The target is an archaeal HEPN domain-containing protein: MSNRSSVEQEYLESKLESALDDSWSKVNIALDKTSKSSADLAMGIWFAAEALEYSSLLFNLTYGLEDVKPAIKLRKGEAAIVLVKDSMELLKRAREGRKRSAADAYVNLRTAADFLKSAHLEQVRKSTNKRE

The starting binder is a nanobody, numbered sequentially along its chain: EVQLLESGGGEVQPGGSLRLSCAASGSTTSFIISSWYRQAPGKQREWVSTIDSDQDTNYAESVKGRFTISRDNAKNTLYLQMSSLRAEDTAVYYCARRAIFGGDVSVPKTYWGQGTLVTVKP

Computed backbone of the complex, before any changes:
Amino acid sequence: MSNRSSVEQEYLESKLESALDDSWSKVNIALDKTSKSSADLAMGIWFAAEALEYSSLLFNLTYGLEDVKPAIKLRKGEAAIVLVKDSMELLKRAREGRKRSAADAYVNLRTAADFLKSAHLEQVRKSTNKRE
Amino acid sequence: EVQLLESGGGEVQPGGSLRLSCAASGSTTSFIISSWYRQAPGKQREWVSTIDSDQDTNYAESVKGRFTISRDNAKNTLYLQMSSLRAEDTAVYYCARRAIFGGDVSVPKTYWGQGTLVTVKP
């Protein structure tokens, strides 16, 4: 069990809720950009991926999950819109399921972050996929 | 196990129409995201269209206004209505449908069909 005081835990939980709300907002912004320019899409996905990374770190810290280290789950051959929609569902599942298992919720959150990283790498590859 | 079978491909003149179907068999699976992709000879597979469980649709710019994605939940079948076909639409079209399994740990699974060939003659 954590040696953290109840005041420290309440602080971390408050920060985590703000981070999760921000991640949700940025994922929705990325979704809204899926039919726009490639540069706008790549930027939106980047911001969402960074927000989920921060949320994942804070989630891990808040629930003391230092020993939970999920494998990195990168995807290829899937459209950015598909990966963004997947990430949104996984984020919802992580928020709803954490009382049953914080560790399993964290795994879902990490998967969502990895899917957004995959979407970003695909967008960057497409913009630089020319003859060298 | 779930299997996807595409049909409806064939040869068509420019300006023509085709409707592709993707029937799911095996178990009763709720798909959360269903998509069409295509791959022309010598090119990488590209995304064409997506429909989610909320009936929200998205299209690649190159097909917007010409292609319509839809589904029939009673028949567990995904469709792509293609109209105003052009030579550059020639490709093998693939159905991809996503389900999420598992309890507390989510297990995303994408099912792929084997493809159906669409040829638009010059």

All structures and binding outcomes described here are computed predictions, not measurements.

For the R98→Y/V105→L mutant, predicted binding deteriorates sharply relative to the starting design, which remains the template. Binder R98, in CDR3, forms salt bridges with target E78 and D86 despite lying near target R75, while binder V105 rests against target D104. The mutant cannot be placed reliably on the target. Loss of the salt bridges is a plausible cause, although the two mutations are not tested separately.

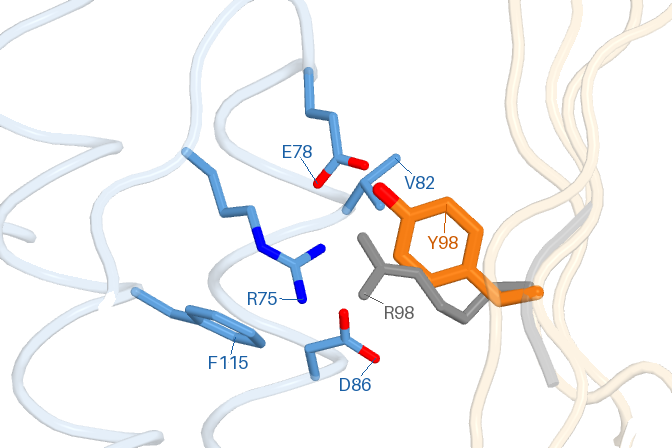
R98→Y overlaid on the template's pose near target R75, E78 and D86, with the old side chain gray, the new one orange and target residues blue. Here and below, any dashes link polar atoms that lie close in one sampled model; some don't hold up in repeat predictions, and the text doesn't count them.

The modelled grip of the I33→A/I100→H mutant loosens greatly. In the template, I33 of CDR1 lies against target V82, K85 and D86, and I100 of CDR3 against target E89 and R93. No dependable pose emerges for the mutant. Alanine is shorter and histidine more polar, so either could weaken this packing.

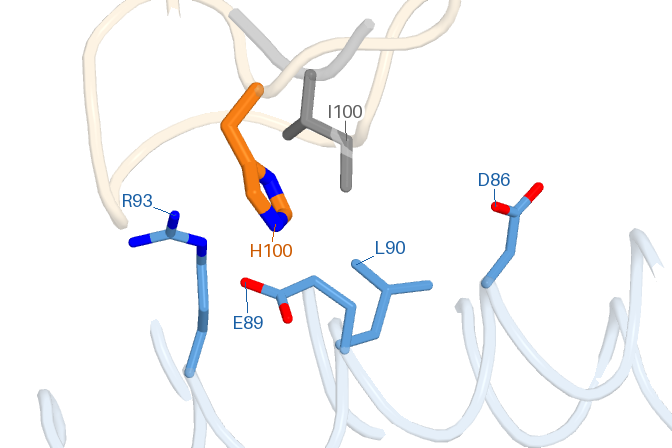
Binder I100→H beside target D86, E89, L90 and R93.

The CDR3 mutations I100→L/V105→Y/S106→I compromise predicted affinity. They alter side chains that touch target E89, R93 and D104, along with binder S106, which makes a backbone hydrogen bond to target N108. The added bulk may disturb the loop, but the mutant's placement is too uncertain to show this.

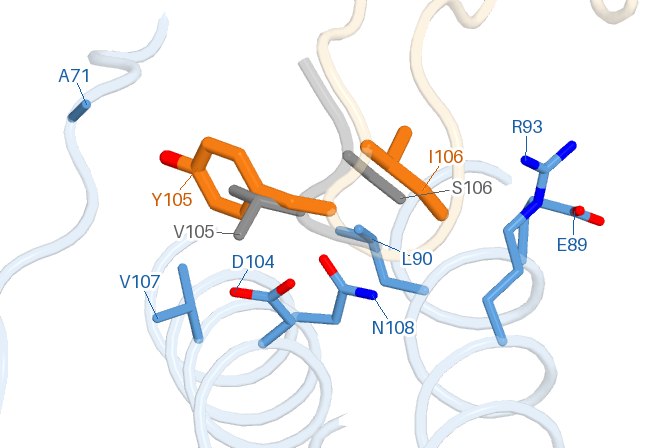
Binder V105→Y/S106→I near target L90, R93, D104 and N108.

For I100→V/P108→F, predicted binding improves, and the mutant becomes the template. Binder V100 keeps the contact with target R93 but gives up E89. Further along CDR3, P108 touches target F115, whereas its replacement F108 lies against target D86, E89 and L90. The ring probably covers the leucine and the carbon portions of the acidic side chains, though neither mutation can be credited alone.

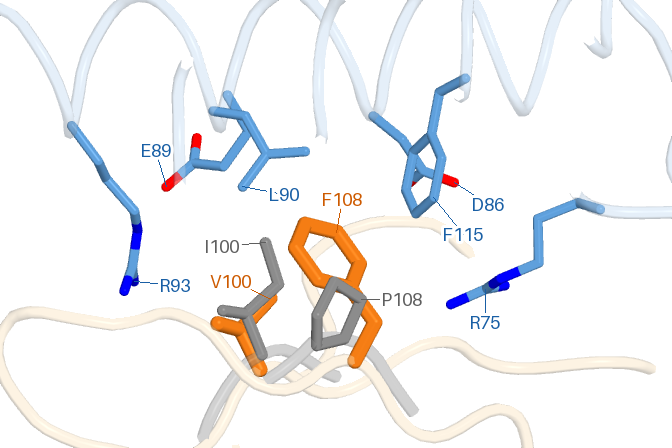
Binder I100→V/P108→F with target D86, E89, L90, R93 and F115.

The predicted grip of the I33→D/D104→L/S106→V mutant loosens relative to this new template. Binder D104 forms a salt bridge with target R100, sits close to the like-charged target D104 and makes a backbone hydrogen bond to target N108, as does binder S106. Leucine would remove the attraction along with the repulsion, and binder D33 would bring a negative charge toward target V82 and D86. Without a reliable pose, both explanations remain inferences.

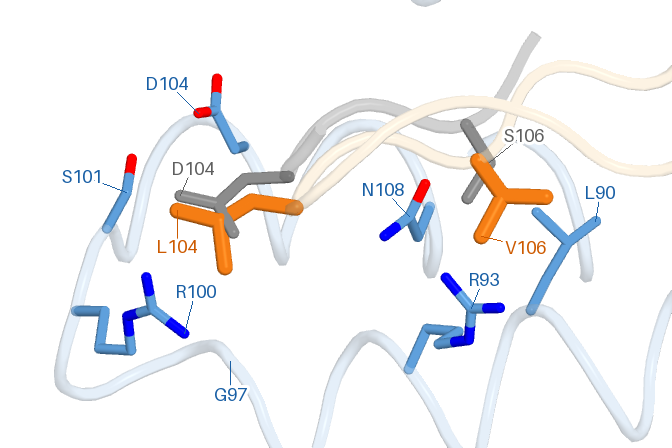
Binder D104→L/S106→V near target R93, R100, D104 and N108.

The D52→Q/R98→Y/F108→I mutations severely compromise computed affinity. In the template, D52 of CDR2 pairs with target K85, and R98 with target E78 and D86. Neutral replacements cannot keep these salt bridges, and isoleucine lacks the broad face that binder F108 presents to target L90. Any of these losses could explain why the mutant finds no settled position.

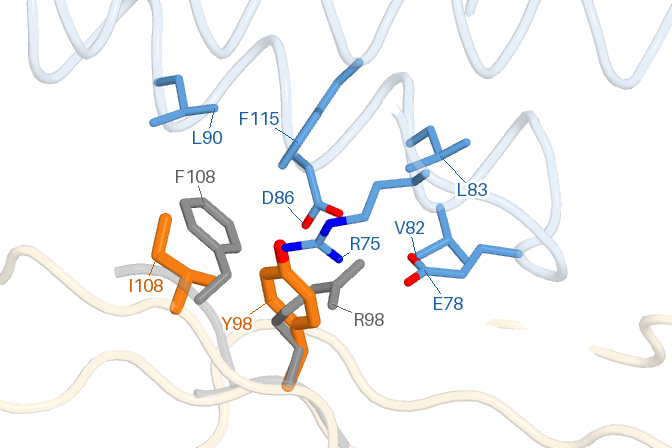
Binder R98→Y/F108→I overlaid on the template's pose, with target E78, D86, L90 and F115.

With V105→T/S106→T/F108→Y, predicted binding deteriorates markedly. Hydroxyl groups appear where binder V105 meets target D104 and where binder F108 meets target D86, E89 and L90, and they may be costly to bury. No trustworthy complex is obtained, however, and the template's contacts do not explain so large an effect from such conservative changes.

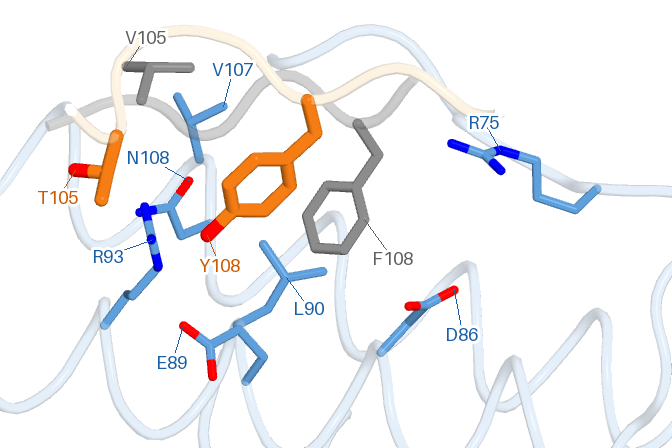
Binder V105→T/F108→Y overlaid on the template's pose, with target D86, E89, L90 and N108.

The modelled grip of the D52→L/D104→V/F108→K mutant loosens drastically. The binder loses the carboxylates that pair with target K85 and R100, and a flexible, charged side chain replaces the ring against target L90. Lysine could in principle pair with target D86 or E89, but there is no credible pose to support such compensation.

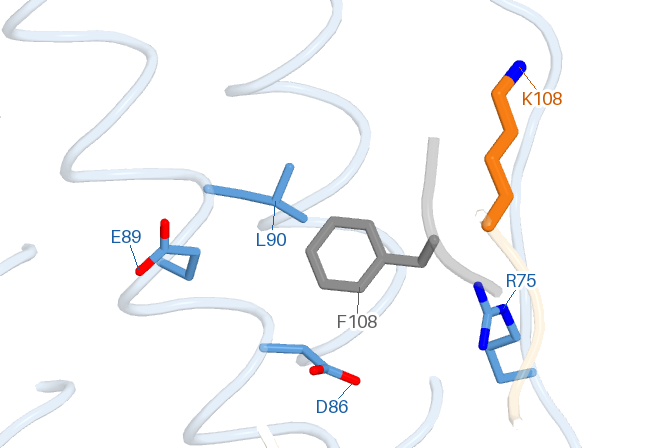
Binder F108→K overlaid on the template's pose, with target R75, D86, E89 and L90.

The S106→Y mutation boosts predicted affinity and is carried into the template. Binder Y106 retains the backbone hydrogen bond to target N108 and adds packing against target E89, L90 and R93. Nearby, binder G103 gains a backbone hydrogen bond to target R93, while binder V100 loses its packing there. The gain belongs to this mutation alone, probably because the larger side chain covers surface that serine cannot reach.

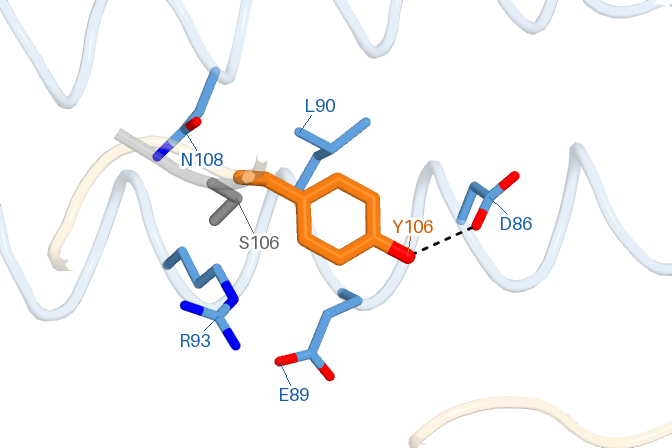
Binder S106→Y with target E89, L90, R93 and N108.

For the CDR1 mutations I32→R/S35→Y, predicted binding holds roughly steady, and the template is unchanged. Binder I32 has no persistent contact, whereas R32 reaches target E89 without forming a salt bridge. Binder Y35 settles against target V82, which the serine only grazes. Binder I33 meanwhile loses its contact with target K85, which may offset these additions.

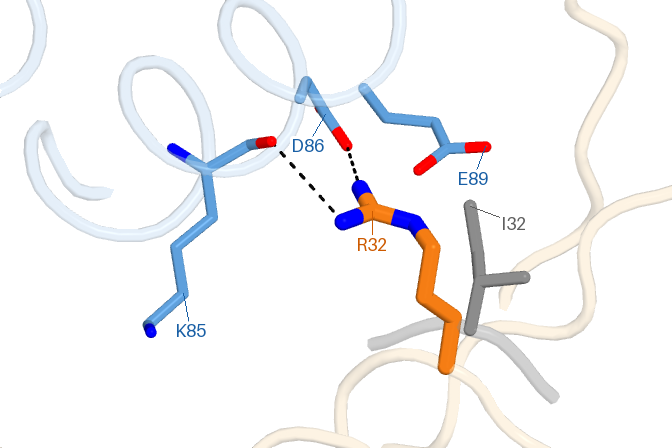
Binder I32→R beside target K85, D86 and E89.

The computed grip of the I32→Y/V105→K/Y106→V mutant tightens, making it the template. Binder Y32 hydrogen-bonds to the backbone of target K85 and leans on target E89. Binder K105 keeps valine's contact with target D104 and adds a salt bridge to it. Binder V106 still touches target L90 and R93 but gives up target E89 and the bond to N108, while binder G102 gains a backbone hydrogen bond to target R93. The new polar interactions plausibly outweigh the losses, although the individual contributions are unresolved.

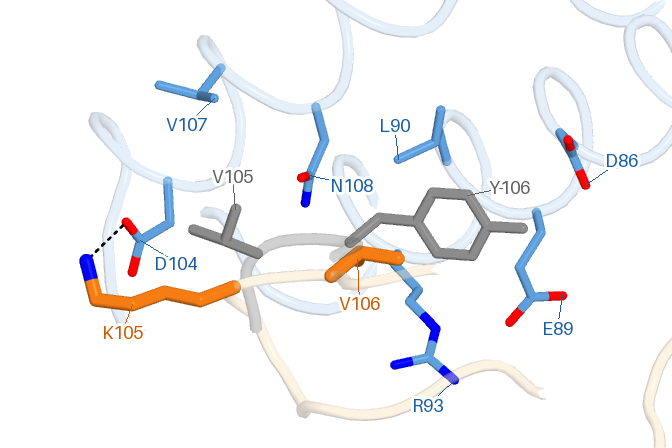
Binder V105→K/Y106→V with target L90, R93, D104 and N108.

The V100→K/G103→S mutations heavily compromise predicted affinity, and the binder shifts on the target. Binder V100 only brushes target R93, but K100 pairs with target E53, close to the like-charged K117. Binder S103 makes no lasting contact in place of glycine's backbone bond to R93, and binder D104 no longer rests on target D104. The new salt bridge appears to be a poor exchange for the original seating of CDR3.

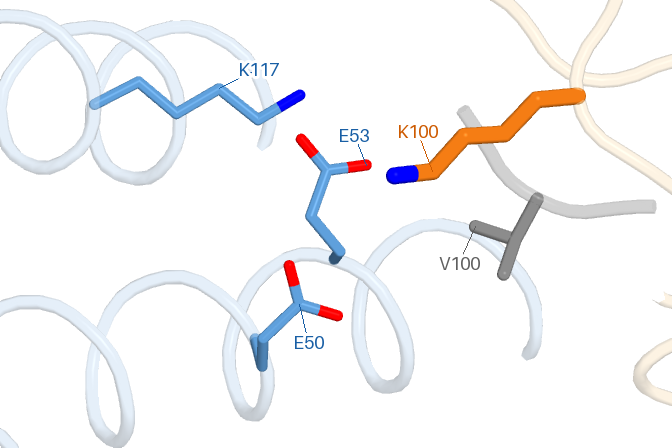
Binder V100→K near target E50, E53 and K117, with the template overlaid on the mutant's pose.

With G103→E/F108→K, modelled binding deteriorates steeply. In the current template, G103 bonds through its backbone to target R93, and F108 nestles against target D86, L90 and F115. The mutant has no well-defined placement. Although the new charges look complementary to target R93 and D86, they probably cannot replace glycine's backbone freedom or the ring's nonpolar packing.

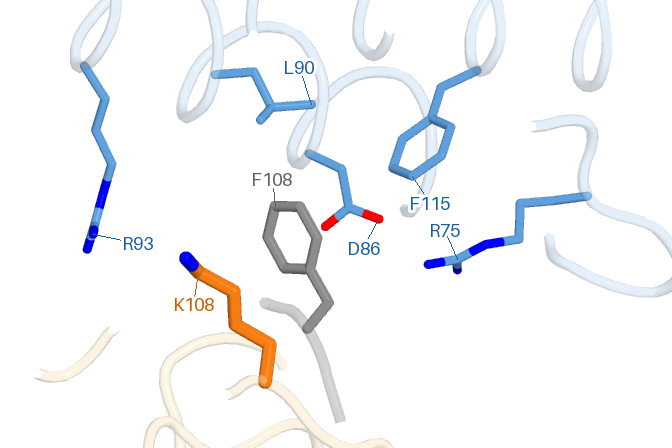
Binder F108→K overlaid on the template's pose, with target D86, L90 and F115.

The predicted grip of the G103→W mutant loosens greatly. No convincing pose remains, and here the effect is attributable to binder position 103 alone. The backbone approach to target R93 may require a tight fit or a conformation that favors glycine. This reading also fits the mutants carrying serine or glutamate there.

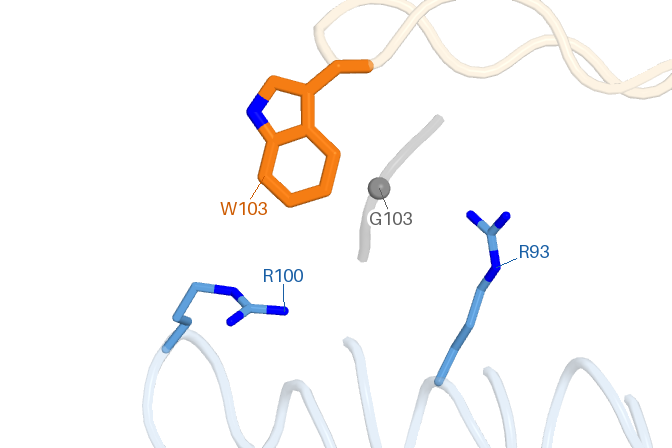
Binder G103→W overlaid on the template's pose, with target R93 and R100.

The D52→N/R98→S/G103→Y mutations strongly compromise expected affinity. They remove the binder charges that pair with target K85, E78 and D86, and again put a large ring on the glycine next to target R93. The mutant's position is unresolved. Because replacing G103 may be enough by itself, the cost of the lost salt bridges cannot be separated out.

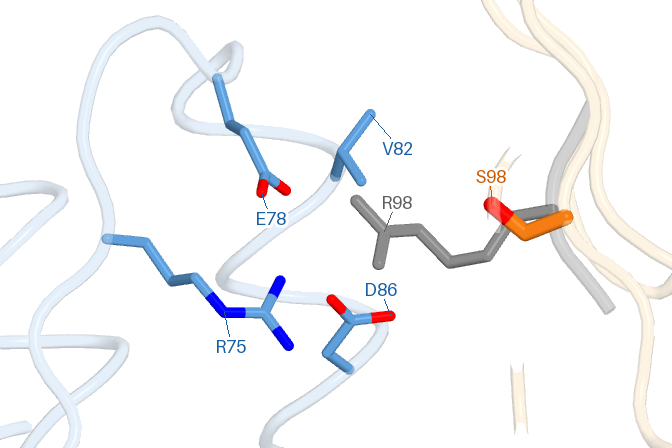
Binder R98→S overlaid on the template's pose, with target R75, E78, V82 and D86.

For I33→E/K105→V, predicted binding deteriorates sharply. Binder E33 keeps the contact with target V82 but loses K85, and binder V105 touches target D104 without a salt bridge. The backbone bonds from binder G102 and G103 to target R93 also disappear. Binder Q44 gains a hydrogen bond to target R125, and binder V106 gains packing and a backbone bond with target N108, but these apparently do not compensate.

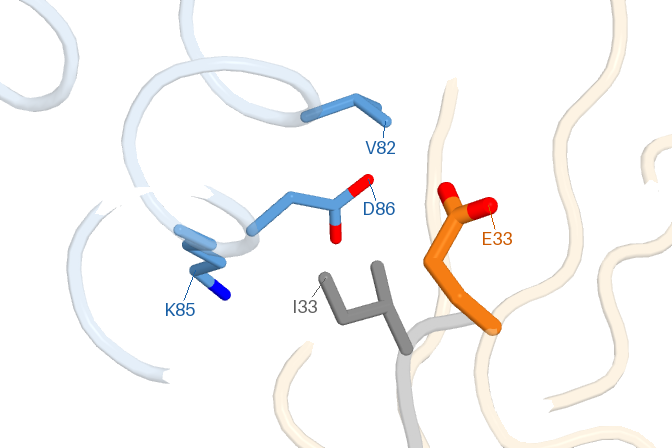
Binder I33→E beside target V82, K85 and D86.

The best design of the series carries I32→Y/I100→V/V105→K/S106→V/P108→F. It is predicted to bind far better than the starting nanobody, with moderate confidence in the modelled interface.

Its sequence is: EVQLLESGGGEVQPGGSLRLSCAASGSTTSFYISSWYRQAPGKQREWVSTIDSDQDTNYAESVKGRFTISRDNAKNTLYLQMSSLRAEDTAVYYCARRAVFGGDKVVFKTYWGQGTLVTVKP

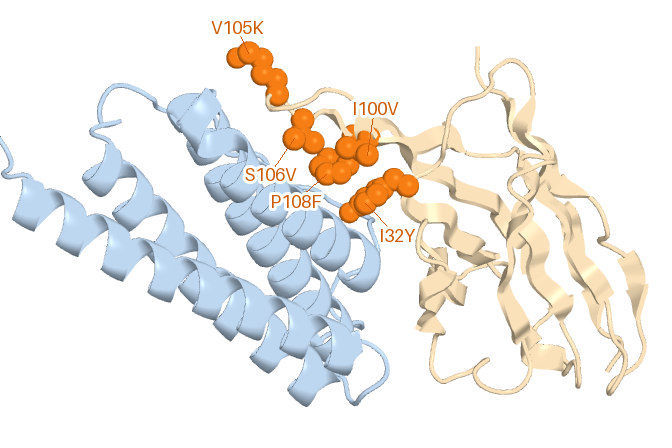
The whole final complex, with the target pale blue, the binder pale orange and side chains that differ from the start as orange spheres.

The predictions favor a binder that matches the charges of this largely helical site: acidic side chains at binder positions 52 and 104 for target K85 and R100, arginine at 98 for target E78 and D86, and lysine at 105 for target D104. They also favor nonpolar packing, with isoleucine at 33 against target V82 and K85, phenylalanine at 108 against target L90 and F115, and tyrosine or valine at 106 against target L90 and R93. Only tyrosine is tested alone at 106, and valine appears in both a better and a worse mutant. Binder Y32 adds contact with target K85 and E89, binder Y37, W47 and N58 cover the patch at target A79 and I81, and glycines 102 and 103 offer their backbone to target R93.

The clearest change to avoid is a bulky side chain at binder position 103. On the less direct evidence of combined mutations, the predictions also disfavor neutralizing binder D52, R98 or D104, placing alanine or an acidic residue at 33, and exchanging F108 for lysine, isoleucine or tyrosine.